Fitting a nanobody to a YchJ family protein

A surface that mixes acidic loop residues with prolines and aromatic rings poses a chemical problem: a binder has to cover the nonpolar parts without stranding polar groups away from water. Here that surface belonged to a YchJ family protein from Thiomicrospira, and the binder was a nanobody. Every structure and change in binding was computed, not measured.

Target sequence: MLNSNNSLPKSSKGCACTSGKKYSDCCQPLHNKTQPALTAEALMRSRFSGFCLGLTDYLLKSWCDTTRPNDLDLTDQPNWLKLVIYQTHMGLEKHAIGTVEFGAFYQHGEKLEEMREISQFQRNSNGQWCYLSGEIIS

Starting nanobody: QVQLQESGGGLVQPGGSLRLSCAASGTDFSIGSMGWYRQAPGKERELVASINIFGITKYAESVEGRFTISRDNVKNTLYLQMNSLKPEDTAMYYCRDNRRGSWGQGTQVTVSS

In silico complex, binder last:
């Protein structure tokens, strides 16, 4: 007899960042802090899935110190459905800065809507990627 | 602590336009939903428009299609573009940081011939 787990998130579930990987092989190690984000894109994907999962503490801790808000209220966020990465500039393991242009798609009534953003990333004092700022360009 | 300062109110004829601004400052600034609210004499304060951290907006039915909320994250400024103004839009307009519950002091909008 199988136990029902339909109300619990499972690590084998496809990652909400829509990378095509399991959550356990994609964003979960970043959320659990067992691995750092190696690239700006990896951090951006982990922040998107963090929004999907309501991980307020992770989102705040992955913000750069100079732009981090004192708190973050996610109660007004839409139901995020998928993420599309359109372009990246720098943000690789050898780089100190990077940008990611992406579209975050959500359900609005019966329509699929897109929030499009160019996000900027840099290294913090520990050498880890952090989210600096974003410009919404929908 | 966030400080909010509204401007741009005034007297305008029906059918006219106004643009309200709300400058946000302070060391305790938070990123969250912001909104414009209004209160007419003898009435309760009501939501006019809101915008969340993702740029997604909501509007009261009475202003839909006529008002546009926006914000400039570089200037930390919230805007309300009000077009096709009607006498029933007459009210004190308040900017609000919905996360902190902080209010500005308000700016009066009066629409009359």
């Amino acid at each position: 007899m199988l136990n029902s787990n339909n109300s619990l998130p499972k690590s084998s579930k496809g990652c909400a960042c829509t990378s095509g990987k399991k959550y356990s092989d994609c964003c979960q190690p970043l959320h659990n802090k067992t691995q750092p984000a190696l690239t700006a894109e990896a951090l951006m994907r982990s922040r998107f899935s963090g929004f999907c999962l309501g991980l307020t503490d992770y989102l705040l801790k992955s913000w750069c110190d100079t732009t981090r808000p004192n708190d973050l209220d996610l109660t007004d966020q839409p139901n995020w459905l998928k993420l599309v990465i359109y372009q990246t500039h720098m943000g690789l393991e050898k780089h100190a800065i990077g940008t990611v242009e992406f579209g975050a798609f959500y359900q609005h009534g019966e329509k699929l809507e897109e929030m499009r953003e160019i996000s900027q990333f840099q290294r913090n004092s520990n050498g880890q990627w952090c989210y600096l700022s974003g410009e919404i360009i929908s | 602590q966030v400080q909010l300062q509204e401007s741009g109110g005034g007297l305008v004829q029906p059918g006219g336009s106004l643009r309200l601004s709300c400058a946000a400052s302070g060391t305790d600034f938070s990123i969250g939903s912001m909104g414009w609210y209004r209160q007419a004499p003898g009435k309760e304060r009501e939501l006019v428009a809101s915008i969340n951290i993702f740029g997604i907006t909501k509007y009261a039915e009475s202003v839909e299609g006529r008002f546009t909320i926006s914000r400039d994250n570089v200037k930390n400024t919230l805007y309300l573009q009000m077009n096709s103004l009607k006498p029933e839009d007459t009210a004190m307009y308040y900017c609000r940081d919905n996360r902190r519950g902080s209010w500005g002091q308000g700016t009066q909008v009066t629409v009359s011939s």

Numbering runs sequentially along each chain, not by an antibody scheme. Initially, the binder's CDR1 met target Trp63, Pro69, Asn70 and Asp76, CDR2 covered the patch around target Pro78, and CDR3 reached target Asp71 and Asp73. Each mutant was made from, and compared with, the parent, meaning the best design so far.

F54L, in CDR2, sharply decreased predicted affinity. Binder Phe54 had nestled among target Phe51, Gln77, Pro78, Trp80 and Met115, whereas the mutant could not be placed reliably. Leucine is also hydrophobic, but probably could not reproduce the broad, flat face of the ring.

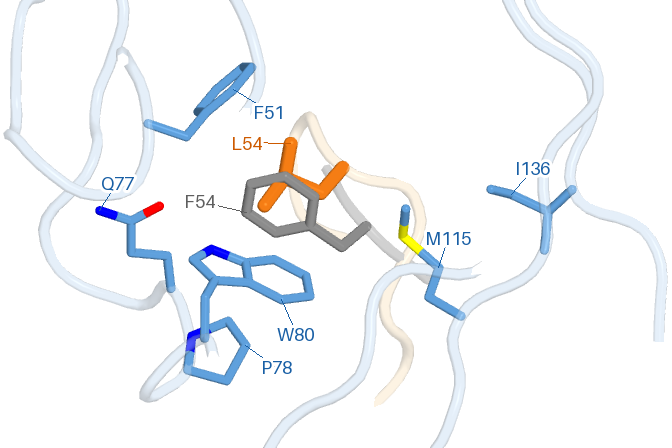
F54L near target Phe51, Trp80 and Met115, with the old side chain gray, the new one orange and target residues blue. Dashes in these pictures mark polar contacts in a single prediction; only those that persist from model to model count as bonds in the text.

R99K, in CDR3, left predicted affinity essentially unchanged and was not kept. Binder Arg99 had formed salt bridges with target Asp71 and Asp73, while lysine merely rested against Asp73. The bridges apparently contributed little, as is common where water competes for charged groups.

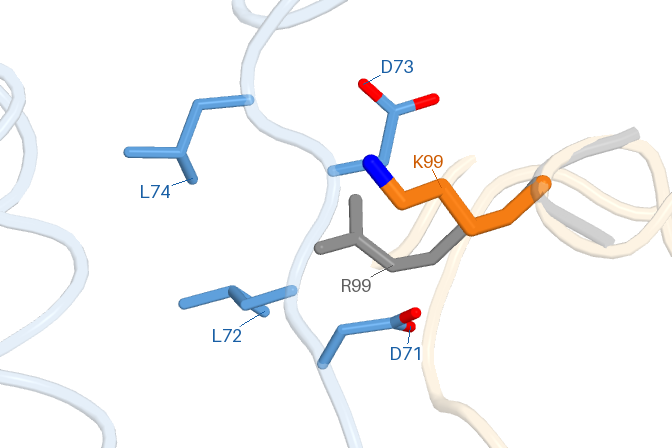
R99K beside target Asp71 and Asp73.

The F54V mutant was inferior by the score. No dependable binding mode replaced the ring's contacts around target Trp80, plausibly because valine is too short. Size alone cannot be the explanation, however, since the larger leucine had fared worse.

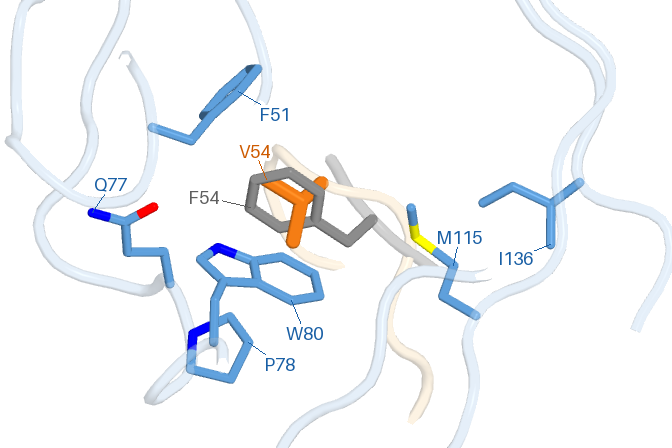
F54V near target Phe51, Pro78 and Trp80.

Combining F54V with R99K decreased predicted affinity, and the starting design remained the parent. Neither new side chain could be located with confidence. Given the single mutants, the loss of binder Phe54 was the likely cause, with lysine offering no rescue.

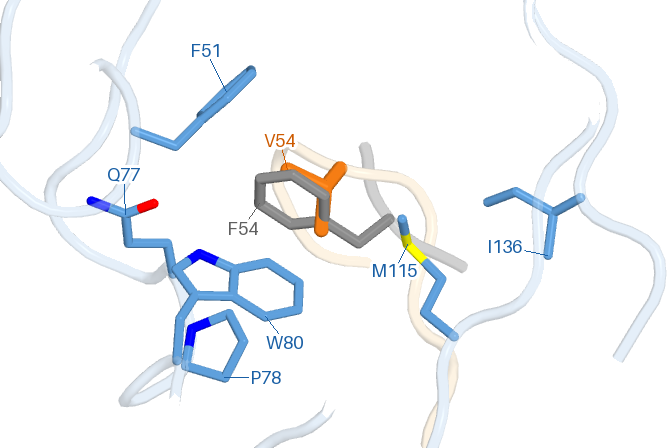
The double mutant's F54V edit near target Phe51, Trp80 and Met115.

D28V with S33Y, both in CDR1, proved inferior by the score. Binder Asp28 had hydrogen-bonded to target Asn70, and binder Ser33 to target Asp76; the mutant's placement was uncertain. Valine's side chain cannot form hydrogen bonds, and tyrosine may have been too bulky, but their effects could not be separated.

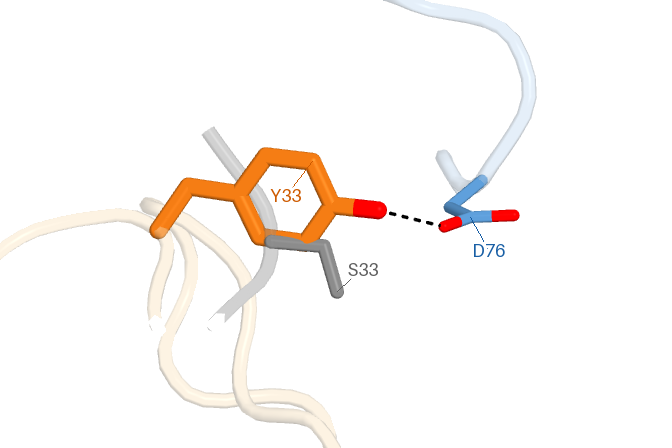
S33Y beside target Asp76.

With R99F, predicted affinity increased, and this mutant became the parent. Phenylalanine gave up the salt bridges but lay against target Asp71, Leu72 and Asp73. Binder Ser33 and Asn52 also settled against target Asp76, while binder Ile31 lost its packing with target Trp63. Together with the lysine result, this suggested that covering this acidic stretch mattered more than matching its charge.

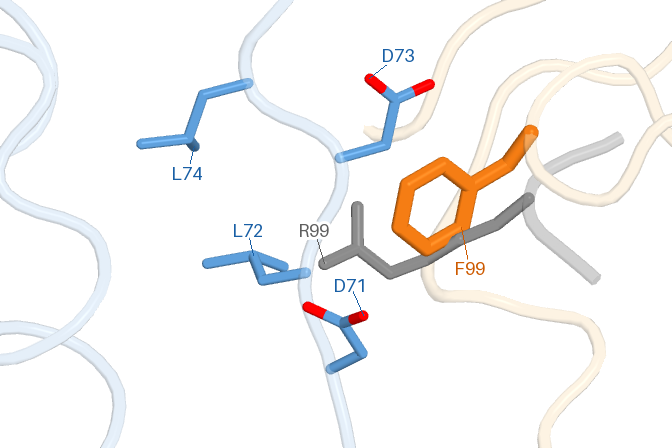
R99F beside target Asp71, Leu72 and Asp73.

I56M, in CDR2, was far inferior to the new parent by the score. Binder Ile56 had leaned on target Pro78 and Tyr106, and the mutant yielded no trustworthy complex. Flexible, unbranched methionine may have lacked the compact shape that fitted these rings.

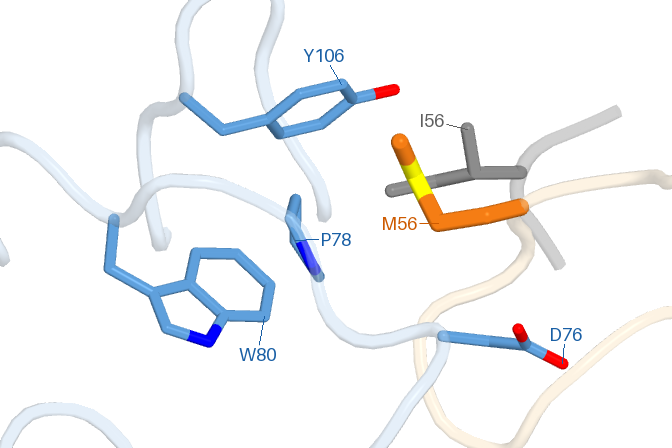
I56M near target Pro78 and Tyr106.

F54Y brought a large decrease in predicted affinity. Tyrosine retained the ring that had contacted target Phe51, Trp80 and Met115, yet the binding mode became unclear. Its hydroxyl may have been crowded, or buried without a hydrogen-bond partner.

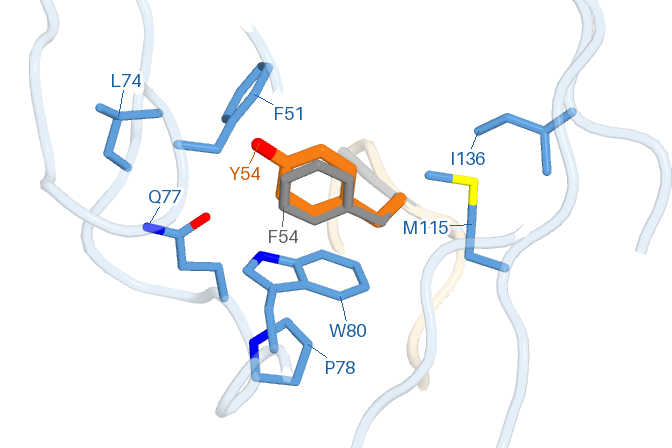
F54Y laid onto the parent's pose, near target Phe51, Leu74, Trp80 and Met115.

After I53V, also in CDR2, predicted affinity decreased steeply. Binder Ile53 had only grazed target Leu72, Asp73 and Ile136, and the mutant had no reliable placement. Such light contacts do not explain so large a penalty for removing one carbon.

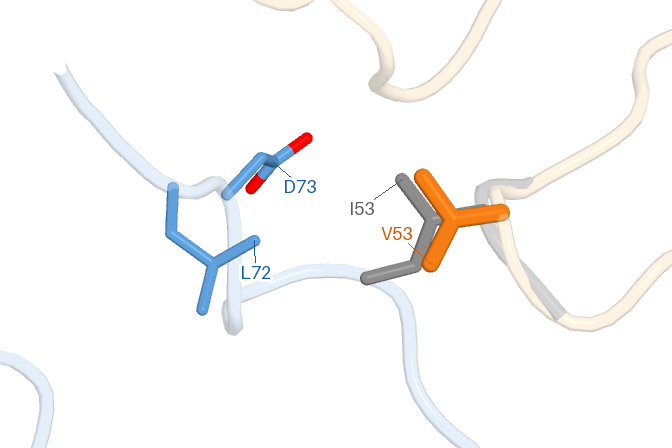
I53V laid onto the parent's pose, beside target Leu72 and Asp73.

S33T was superior by the score and was carried forward with R99F. Threonine preserved serine's hydrogen bond to target Asp76, though not its packing there, so the contacts do not account for the gain. Perhaps the branched side chain held its hydroxyl more steadily in position.

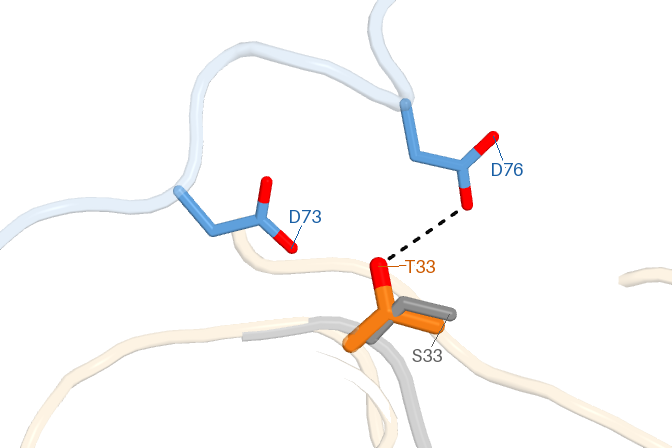
S33T beside target Asp73 and Asp76.

I53P greatly decreased predicted affinity. In this parent, binder Ile53 rested on target Leu72, but the mutant's position was unresolved. Proline restricts the backbone and removes an amide hydrogen. Since valine had also been costly, isoleucine's particular shape may have supported the CDR2 loop.

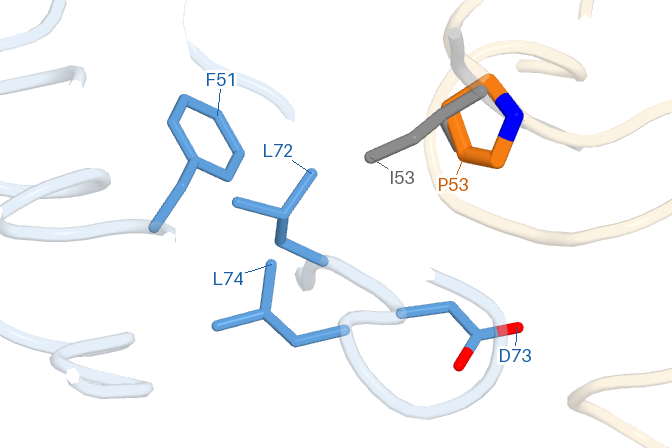
I53P laid onto the parent's pose, near target Phe51 and Leu72.

T27N, in CDR1, increased predicted affinity and joined the parent. Asparagine, like threonine, only brushed target Asn70, but nearby binder Phe29 gained packing against target Pro69. The benefit may therefore have been indirect, arising from a small adjustment of the loop.

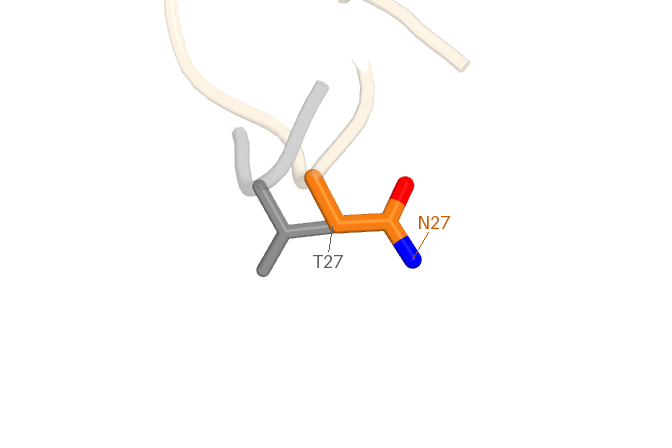
T27N, with no target residue close enough to be drawn.

N27S in CDR1, paired with G55Y in CDR2, was far inferior by the score. Binder Asn27 and Gly55 had made only glancing contact with target Asn70 and Ile136, respectively, and no convincing complex emerged afterward. Glycine permits turns that are difficult for tyrosine, but either edit could have been responsible.

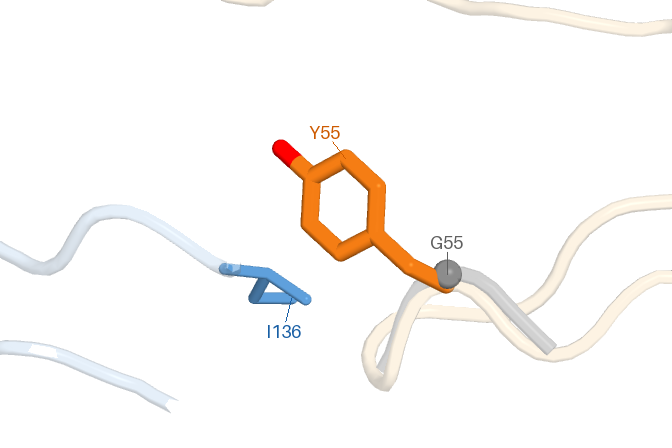
G55Y laid onto the parent's pose, beside target Ile136.

For I56L, the decrease in predicted affinity was large. The parent's fit against target Pro78 and Tyr106 gave way to an uncertain arrangement. Leucine matches isoleucine in size but, like methionine, lacks a branch next to the backbone, suggesting that shape mattered here beyond hydrophobicity.

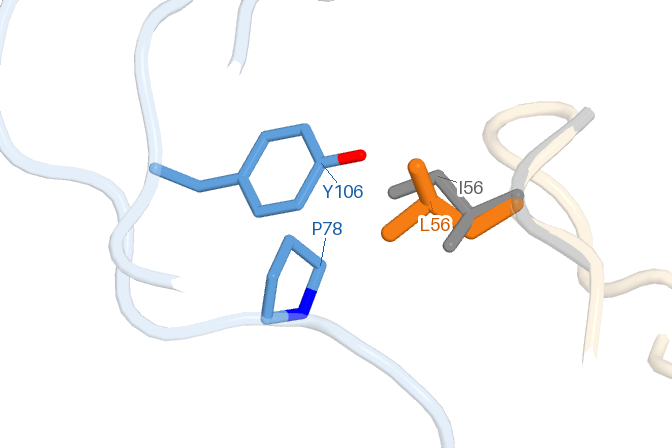
I56L laid onto the parent's pose, near target Pro78 and Tyr106.

F29V, in CDR1, was about level with the parent by the score and was not adopted. Valine lost the packing on target Pro69 but kept the main-chain hydrogen bond with target Asn70. The ring thus seemed dispensable, which also cautions against crediting it for the earlier T27N gain.

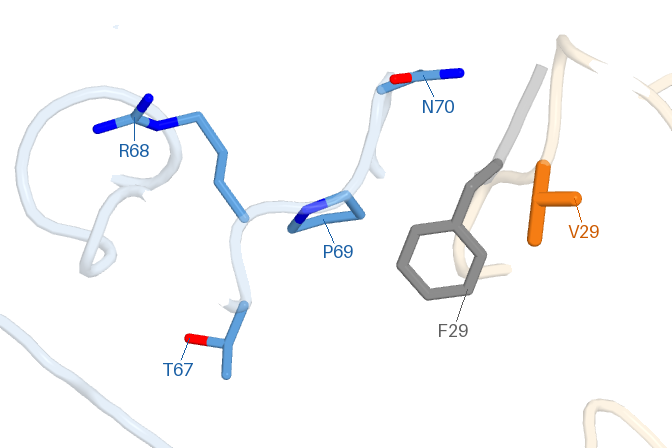
F29V near target Pro69 and Asn70.

F29L and I31Y together increased predicted affinity, and both entered the parent. Binder Leu29 kept the backbone bond to target Asn70 while giving up the packing on target Pro69. Binder Tyr31 did what isoleucine had done in the preceding parent, lying against target Trp63, Pro69 and Leu72 and pairing its backbone with those of target Asp71 and Asp73. Its larger ring may have covered that patch more fully, although neither edit was tested alone.

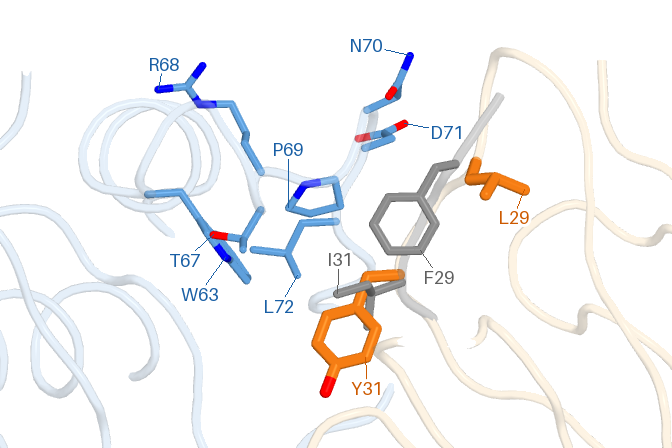
I31Y and F29L near target Trp63, Pro69, Asn70 and Leu72.

D28T was inferior by the score and was discarded. The hydrogen bond from binder Asp28 to target Asn70 dwindled to a faint contact. Binder Ser30 also lost its packing on target Asp71, and binder Thr33 its backbone hydrogen bond to target Asp73. A new salt bridge between binder Arg100 and target Asp71 apparently could not compensate for these losses along CDR1.

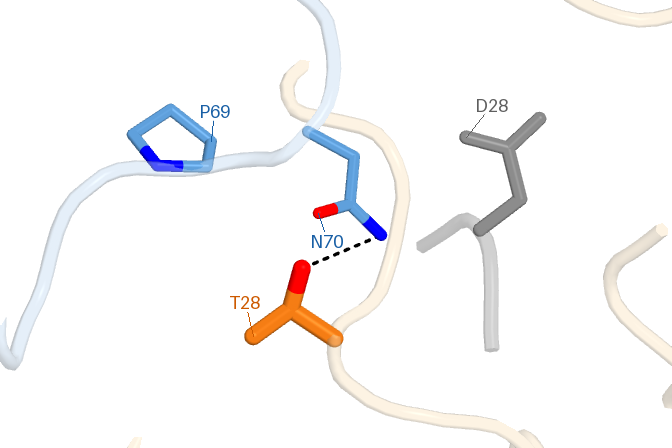
D28T near target Pro69 and Asn70, with the parent laid onto the mutant's pose.

The best design overall carried T27N, F29L, I31Y, S33T and R99F. It was far superior to the starting nanobody by the score, and its interface was modelled with confidence.

Final nanobody: QVQLQESGGGLVQPGGSLRLSCAASGNDLSYGTMGWYRQAPGKERELVASINIFGITKYAESVEGRFTISRDNVKNTLYLQMNSLKPEDTAMYYCRDNFRGSWGQGTQVTVSS

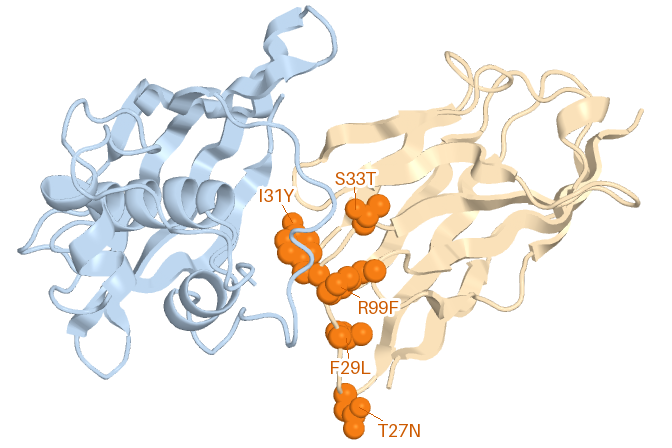
The whole final complex, with the target pale blue, the binder pale orange and side chains that differ from the start as orange spheres.

In CDR2, the predictions favored precise nonpolar shapes: binder Phe54 against target Phe51, Gln77, Pro78, Trp80 and Met115, binder Ile56 against target Pro78 and Tyr106, and isoleucine at binder position 53. Along the target loop, they favored an aromatic ring over a positive charge at binder position 99, facing target Asp71 to Asp73. Binder Tyr31, accompanied by Leu29, suited the patch at target Trp63 and Pro69, and asparagine was preferred to threonine at the binder's peripheral position 27.

The favored polar contacts came from short side chains, with binder Asp28 bonding to target Asn70, binder Thr33 to target Asp76, and the unedited binder Asn52 to that aspartate's backbone. Main-chain hydrogen bonds further tied CDR1 to the target loop. The predictions argued against disturbing this network, against choosing residues by charge alone, and against assuming that a conservative swap at binder position 53, 54 or 56 would be harmless.